# Nanobody substitutions against a UBC core domain protein

An aspartate in a loop offers a negative charge beside a helical surface of glycine, serines and glutamates. This site belongs to our target, a UBC core domain-containing protein from Spirochaetota, and the binder is a 115-residue nanobody. Every structure and effect on binding here comes from a computer model's assessment of the interface, not from measurement.

Target sequence: MEQNTLRRAFDLLENDAASLDARRLAWETIVDGNSKWVLIKGFPIPAGYNVSEAEIALMLPESYPTTQIDMVYVSPALSLVSNAPIGALCTEVHDGRNFQRWSRHRTAINQWRPDIDDLGSHLSLVEEWFLKETKKNG

Starting nanobody: EVQLVESGGGLVQTGDSLRLSCAASGSDVRYATMAWFRQAPGKQRELVARVYALGVIDYADFAKVRFTISRDTAKQTVYLQMSSLRPEDTAVYYCAVYTLSGLYWGQGTQVTVSS

Structure prediction before any mutation:
Amino acid sequence: MEQNTLRRAFDLLENDAASLDARRLAWETIVDGNSKWVLIKGFPIPAGYNVSEAEIALMLPESYPTTQIDMVYVSPALSLVSNAPIGALCTEVHDGRNFQRWSRHRTAINQWRPDIDDLGSHLSLVEEWFLKETKKNG
Amino acid sequence: EVQLVESGGGLVQTGDSLRLSCAASGSDVRYATMAWFRQAPGKQRELVARVYALGVIDYADFAKVRFTISRDTAKQTVYLQMSSLRPEDTAVYYCAVYTLSGLYWGQGTQVTVSS
Repeated sequence: MEQNTLRRAFDLLENDAASLDARRLAWETIVDGNSKWVLIKGFPIPAGYNVSEAEIALMLPESYPTTQIDMVYVSPALSLVSNAPIGALCTEVHDGRNFQRWSRHRTAINQWRPDIDDLGSHLSLVEEWFLKETKKNG
Repeated sequence: EVQLVESGGGLVQTGDSLRLSCAASGSDVRYATMAWFRQAPGKQRELVARVYALGVIDYADFAKVRFTISRDTAKQTVYLQMSSLRPEDTAVYYCAVYTLSGLYWGQGTQVTVSS
């Protein structure tokens, strides 16, 4: 019935597109309001959460890669099966849908390095942020 | 702190193979994202291959056919199998681990491919 057409509202840098394609997950680029977004479907979620996969969204700032990617946006909303709370979350509407925003940021000792960091290195941070929450109730 | 020690570099001829190893110590990084970068003289350091915490692997375009990254989680060790080496692969190869507290680098291991 309905075809699954992946939106490509803007081009990613060649290395970023290759990094996402290596994941073998469907991804889209969209413009929502004045912001550019990358949406990644079926992103694996570690054990300990209410789901095993979710869609993630990342805002690409206009000056990317000079300016860092920040935070992560998740749909459906994540919660821990332990019922431990996850801090610094809120809901935002993007692409006409609710996303759970994780207010997580690079620190002074892990600042964005424009020549080294990229979409893939940001995804490695996202994975660490998700994993860290599963270890809090050790 | 995380400490990374690369080994396996050397002088080889065009067409040869090499296997690089990188052992991590000092912290539990068994499931951290680990990567190989390389830097030729006068060039910027560039990604070769990366293995993510959840097991996904990506490769730079120049590496995707000829190089294979793998890891031994229990030993906190990442490997780079390099095949069909060419003079343009000559560089210092660096191991990296991505952590919340920073990006940590090894000292590098020289790979030199003669024609």

Numbering is sequential along each chain, not by an antibody scheme. Each mutant is made from the running best and compared with it.

## Glycine in place of Arg50

Arg50 in CDR2 forms a salt bridge with target Asp118 and rests against target Gly120. What does glycine do here?

The mutant ranks far worse. No reliable pose emerges, probably because glycine supplies neither the charge nor the bulk of arginine.

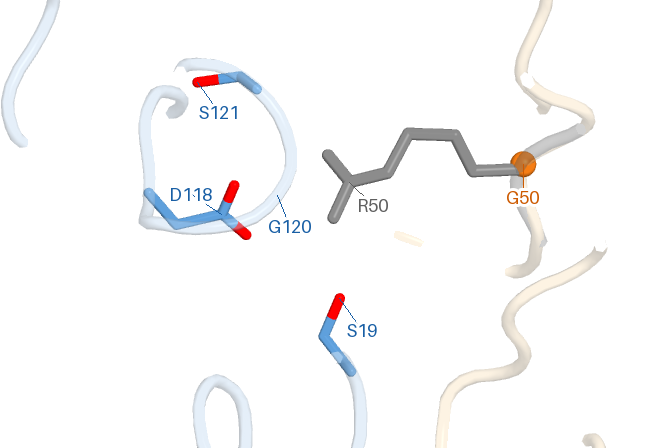
Glycine (new, orange) in place of Arg50 (old, gray), overlaid on the earlier pose, with target Ser19, Asp118, Gly120 and Ser121 in blue. In every panel, a dashed line is a polar contact in that particular model; the text goes by what most predictions agree on, which may be fewer bonds.

## Phenylalanine in place of Tyr31

Tyr31 in CDR1 only grazes target Glu128. How does phenylalanine, which lacks the hydroxyl, compare?

The substitution is predicted to be tolerated, and the running best stays. The faint contact persists, suggesting that the hydroxyl contributes little.

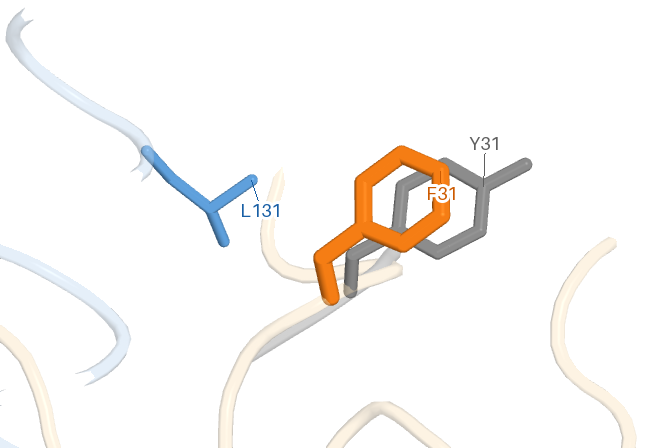
Phenylalanine in place of Tyr31, with target Leu131.

## Threonine in place of Tyr31

What if threonine replaces that same ring at the edge of target Glu128?

This mutant ranks better and becomes the running best. Thr31 has no consistent target partner, so contacts do not explain the gain.

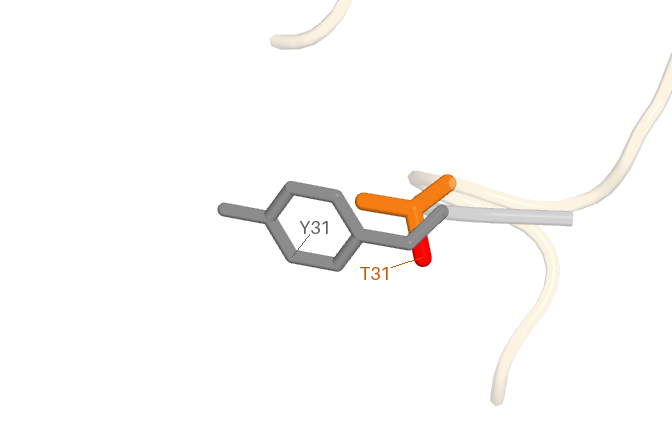
Threonine in place of Tyr31, with no target residue near enough to draw.

## Histidine in place of Tyr52

Tyr52 in CDR2 hydrogen-bonds to target Ser19 and lies over target Gly120 and Ser124. How does histidine fare?

Predicted affinity is far lower. His52 hydrogen-bonds to target Arg23 and Ser124 and still covers Gly120, while binder Thr33 also bonds to Ser124. These additions apparently cannot replace the larger ring and its bond to Ser19.

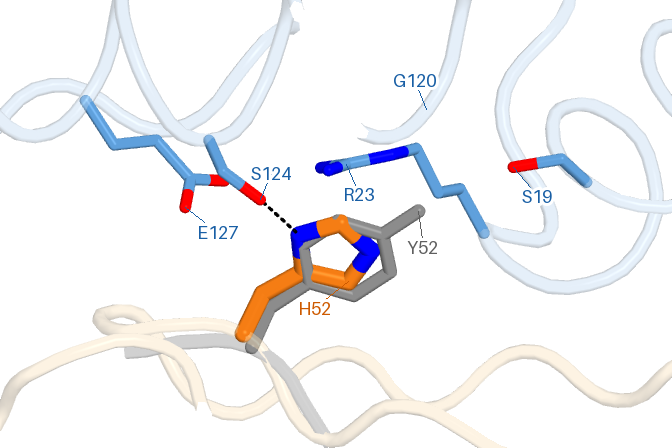
Histidine in place of Tyr52, with target Ser19, Arg23, Gly120 and Ser124.

## Proline in place of Leu103

Leu103 in CDR3 leans against target Arg113. What follows from a proline here?

The predicted effect is strongly negative. Pro103 merely brushes target Asn110, and binder Leu54 loses its packing against target Glu127. Proline probably lacks leucine's nonpolar reach and may also distort the loop.

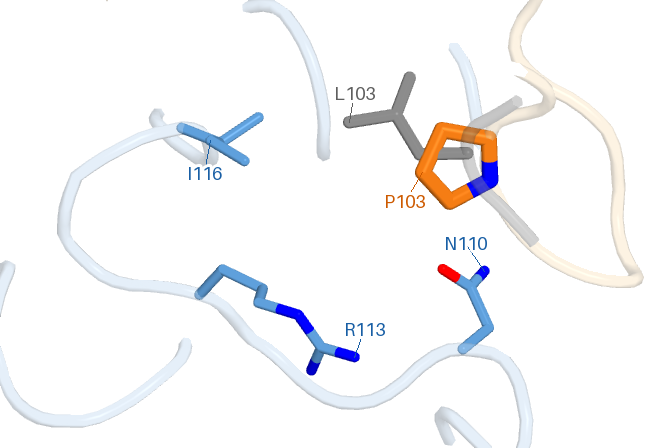
Proline in place of Leu103, with target Asn110, Arg113 and Ile116.

## Tyrosine in place of Leu100

Leu100 in CDR3 sits against target Glu128. What changes with tyrosine?

The substitution is predicted to be very damaging. Tyr100 reaches target Trp129 and Lys132, and binder Thr33 gains a hydrogen bond to target Ser124, but binder Thr99 loses its backbone bond to target Asn110. Accommodating the ring may displace CDR3.

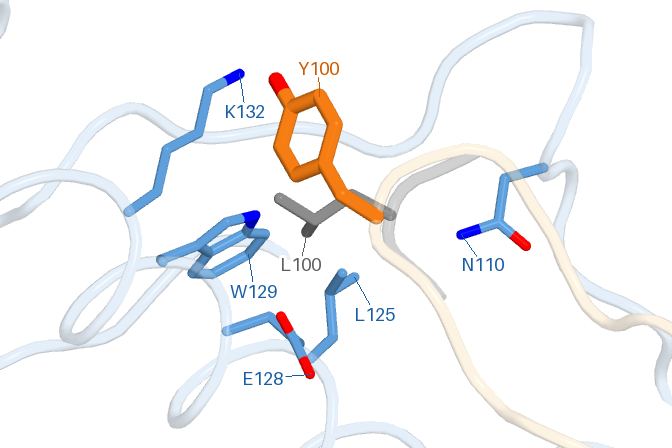
Tyrosine in place of Leu100, with target Asn110, Glu128, Trp129 and Lys132.

## Valine in place of Thr33

Thr33 in CDR1 contacts target Ser124. How does valine, similar in shape but nonpolar, compare?

It ranks far worse, and the complex cannot be placed with confidence. Threonine's hydroxyl likely suits this polar spot, since Thr33 hydrogen-bonds to Ser124 in some other mutants.

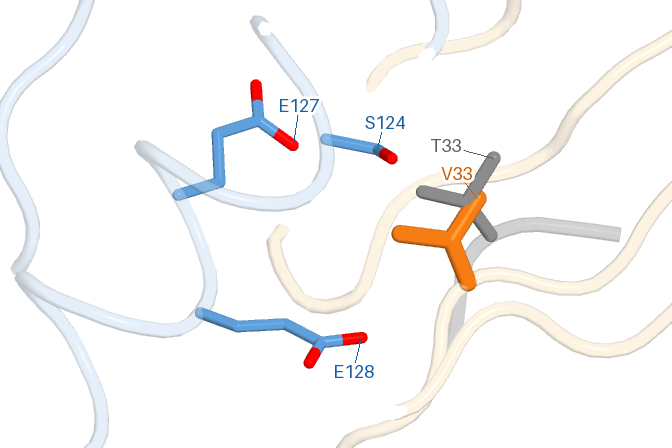
Valine in place of Thr33, with target Ser124, Glu127 and Glu128.

## Tryptophan in place of Tyr98

Tyr98 in CDR3 rests on target Ser121. What is the effect of tryptophan?

Predicted affinity is much lower. Trp98 keeps that contact and adds a hydrogen bond to target Asp117, so the contacts leave the loss unexplained. The double ring may be too bulky.

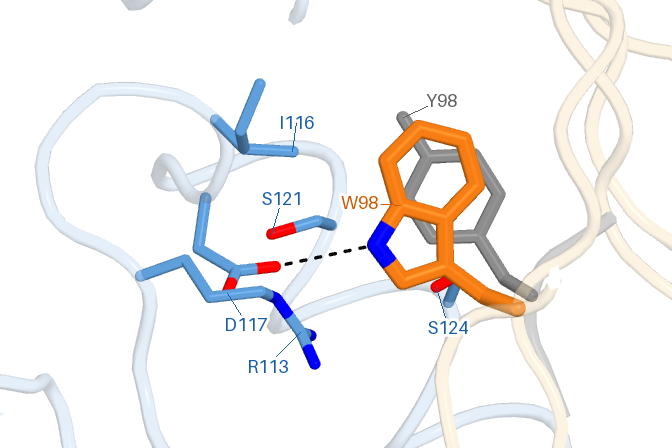
Tryptophan in place of Tyr98, with target Asp117 and Ser121.

## Glutamate in place of Leu103

Binder Leu103 lies against the positively charged target Arg113. What does glutamate do there?

The mutant ranks far worse. Glu103 forms a salt bridge with target Arg106 but sits near the negative target Asp117, and binder Thr99 loses its bond to target Asn110. Repulsion and lost nonpolar packing plausibly outweigh the new ion pair.

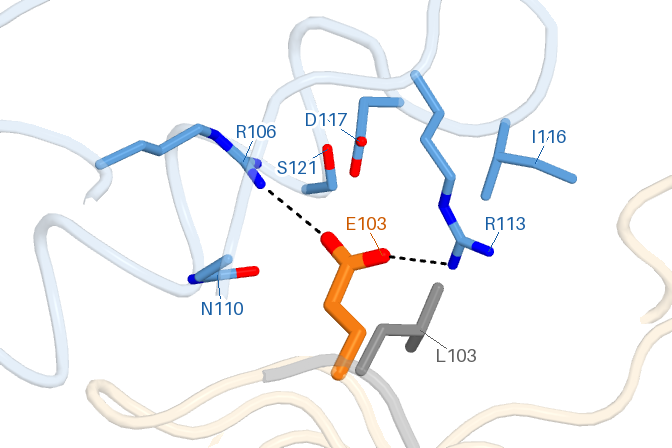
Glutamate in place of Leu103, with target Arg106, Arg113 and Asp117.

## Serine in place of Asp58

Asp58 in CDR2 touches target Ser19 and hydrogen-bonds to it. How does serine fare?

A large negative effect is predicted. Ser58 only skims target Ala22, and binder Thr99 again loses its bond to target Asn110. Serine seems too short to take over the link to Ser19.

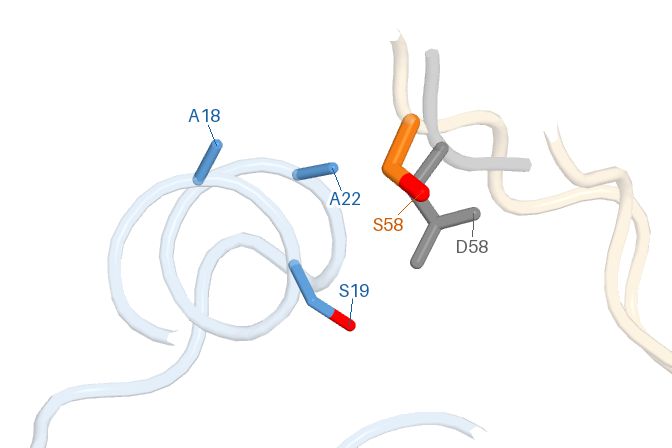
Serine in place of Asp58, with target Ala18, Ser19 and Ala22.

## Tyrosine in place of Ala32

Ala32 in CDR1 hardly reaches target Glu128. What happens with the much larger tyrosine?

Predicted affinity is about the same, so alanine stays. Tyr32 does settle against Glu128, but this contact apparently adds little.

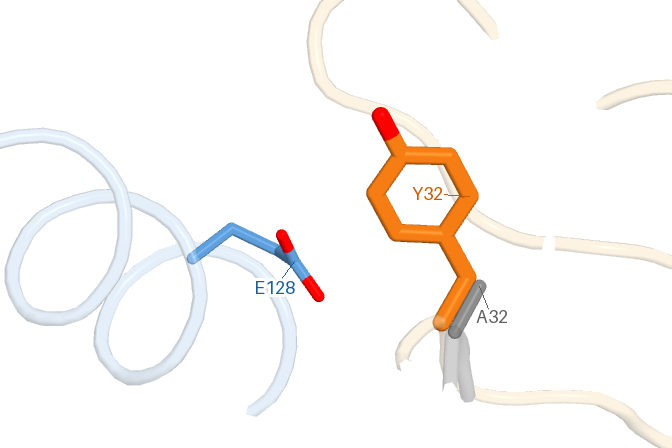
Tyrosine in place of Ala32, with target Glu128.

## Serine in place of Ala53

In the running best, Ala53 of CDR2 lightly touches target Glu127, Glu128 and Leu131. What does serine change?

The mutant ranks about level and is not carried forward. Ser53 just grazes Glu127, and its hydroxyl seems to find no useful partner.

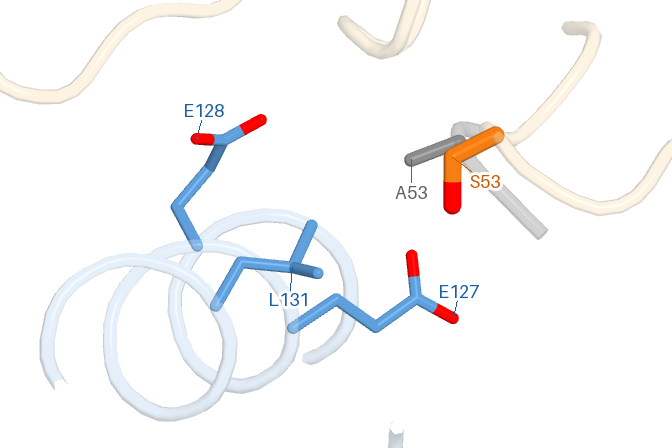
Serine in place of Ala53, with target Glu127, Glu128 and Leu131.

## Asparagine in place of Tyr98

What if asparagine replaces the ring that binder Tyr98 lays on target Ser121?

The predicted effect is neutral, and tyrosine stays. Asn98 has only glancing contacts with target Asn110, Ser121, Ser124, Leu125 and Glu128. Elsewhere, binder Thr31 meets target Leu131, while binder Thr33 and Arg50 hydrogen-bond to target Ser124 and Ser19, respectively. These gains may offset the missing ring.

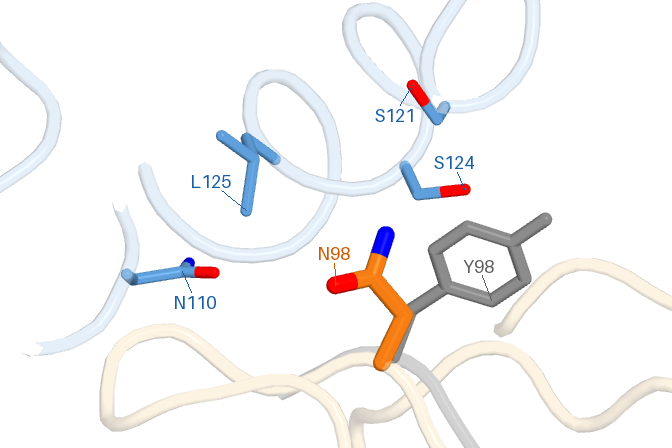
Asparagine in place of Tyr98, with target Asn110, Ser121, Ser124 and Leu125.

## Aspartate in place of Val56

Val56 in CDR2 packs against target Arg23. How does a negatively charged aspartate compare?

It is predicted to be severely damaging, and no dependable pose results. Despite the nearby arginine, stripping water from a carboxylate may cost more than any attraction repays.

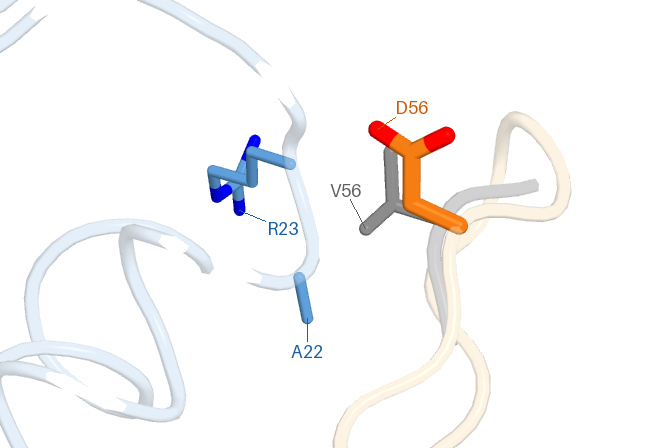
Aspartate in place of Val56, overlaid on the earlier pose, with target Ala22 and Arg23.

## Asparagine in place of Thr99

Thr99 in CDR3 makes a backbone hydrogen bond with target Asn110. What does asparagine do here?

The mutant ranks worse. The bond disappears, leaving faint contacts with target Asn110 and Glu128. Threonine's branched side chain may hold the backbone in a shape suited to that bond.

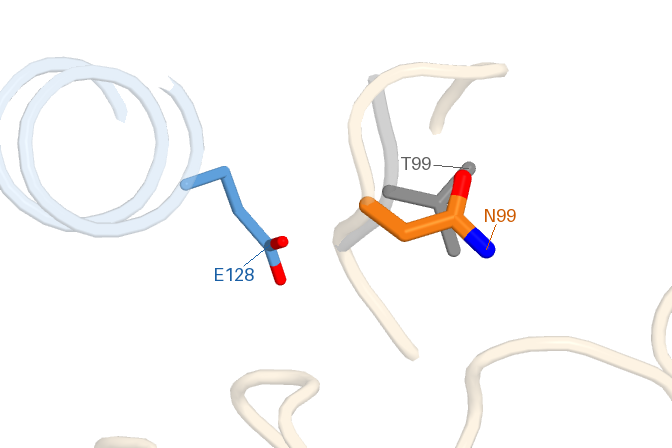
Asparagine in place of Thr99, with target Glu128.

## Isoleucine in place of Tyr52

Binder Tyr52 bonds to target Ser19 and covers target Gly120 and Ser124. What follows from isoleucine?

Predicted affinity is far lower, and the pose is uncertain. Together with the histidine result, this suggests that the position needs both a flat ring and a far-reaching hydroxyl.

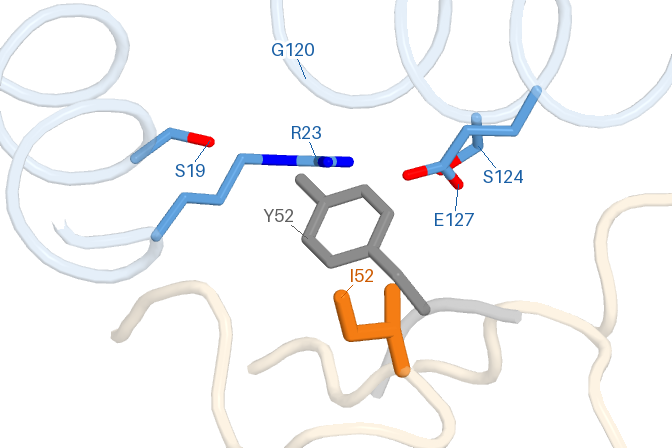
Isoleucine in place of Tyr52, with target Ser19, Arg23, Gly120 and Ser124.

## Alanine in place of Val56

Binder Val56 sits against target Arg23. How does the smaller alanine compare?

The substitution is predicted to be advantageous and joins the running best. Ala56 retains the Arg23 contact, and binder Tyr98 now also rests on target Ser124. A smaller side chain may let the surfaces settle together without the charge that aspartate brings.

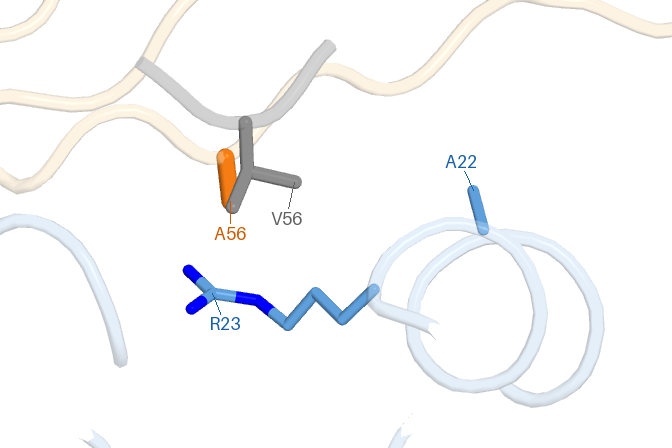
Alanine in place of Val56, with target Ala22 and Arg23.

## The resulting nanobody

The overall best carries threonine in place of Tyr31 and alanine in place of Val56. It ranks far better than the start, and its interface is predicted with confidence.

Final sequence: EVQLVESGGGLVQTGDSLRLSCAASGSDVRTATMAWFRQAPGKQRELVARVYALGAIDYADFAKVRFTISRDTAKQTVYLQMSSLRPEDTAVYYCAVYTLSGLYWGQGTQVTVSS

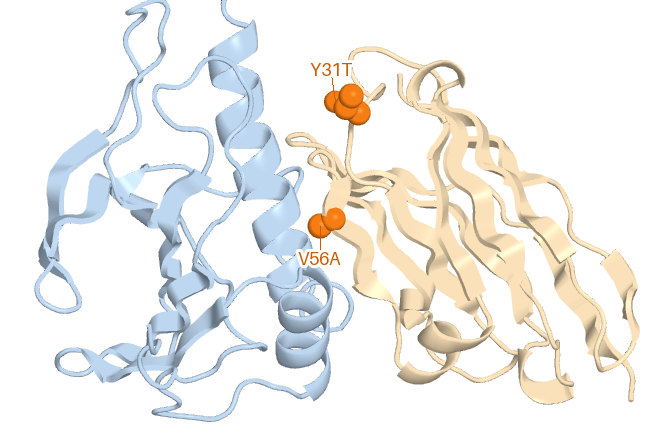
The final complex, with the target pale blue, the nanobody pale orange, and the substituted Thr31 and Ala56 as orange spheres.

## What this target wants from a binder

The predictions favor a CDR2 with Arg50 pairing with target Asp118, Tyr52 lying over target Gly120 and Ser124, and both Tyr52 and Asp58 hydrogen-bonding to target Ser19. Binder position 56 does best small and nonpolar against target Arg23. In CDR1, they favor polar Thr33 beside target Ser124, and threonine over an aromatic ring at 31.

In CDR3, they favor Thr99 with its backbone bond to target Asn110, Leu100 against target Glu128 and Trp129, and Leu103 against target Arg113. The binder tolerates tyrosine at 32, serine at 53 and asparagine at 98, without predicted gain.

The predictions argue against bulkier rings at binder positions 98 and 100, proline at 103, valine at 33, and shorter side chains at 50, 52 and 58. They also disfavor acidic residues at 56 and 103, even though both face target arginines. An added hydrogen bond or salt bridge does not by itself raise predicted affinity.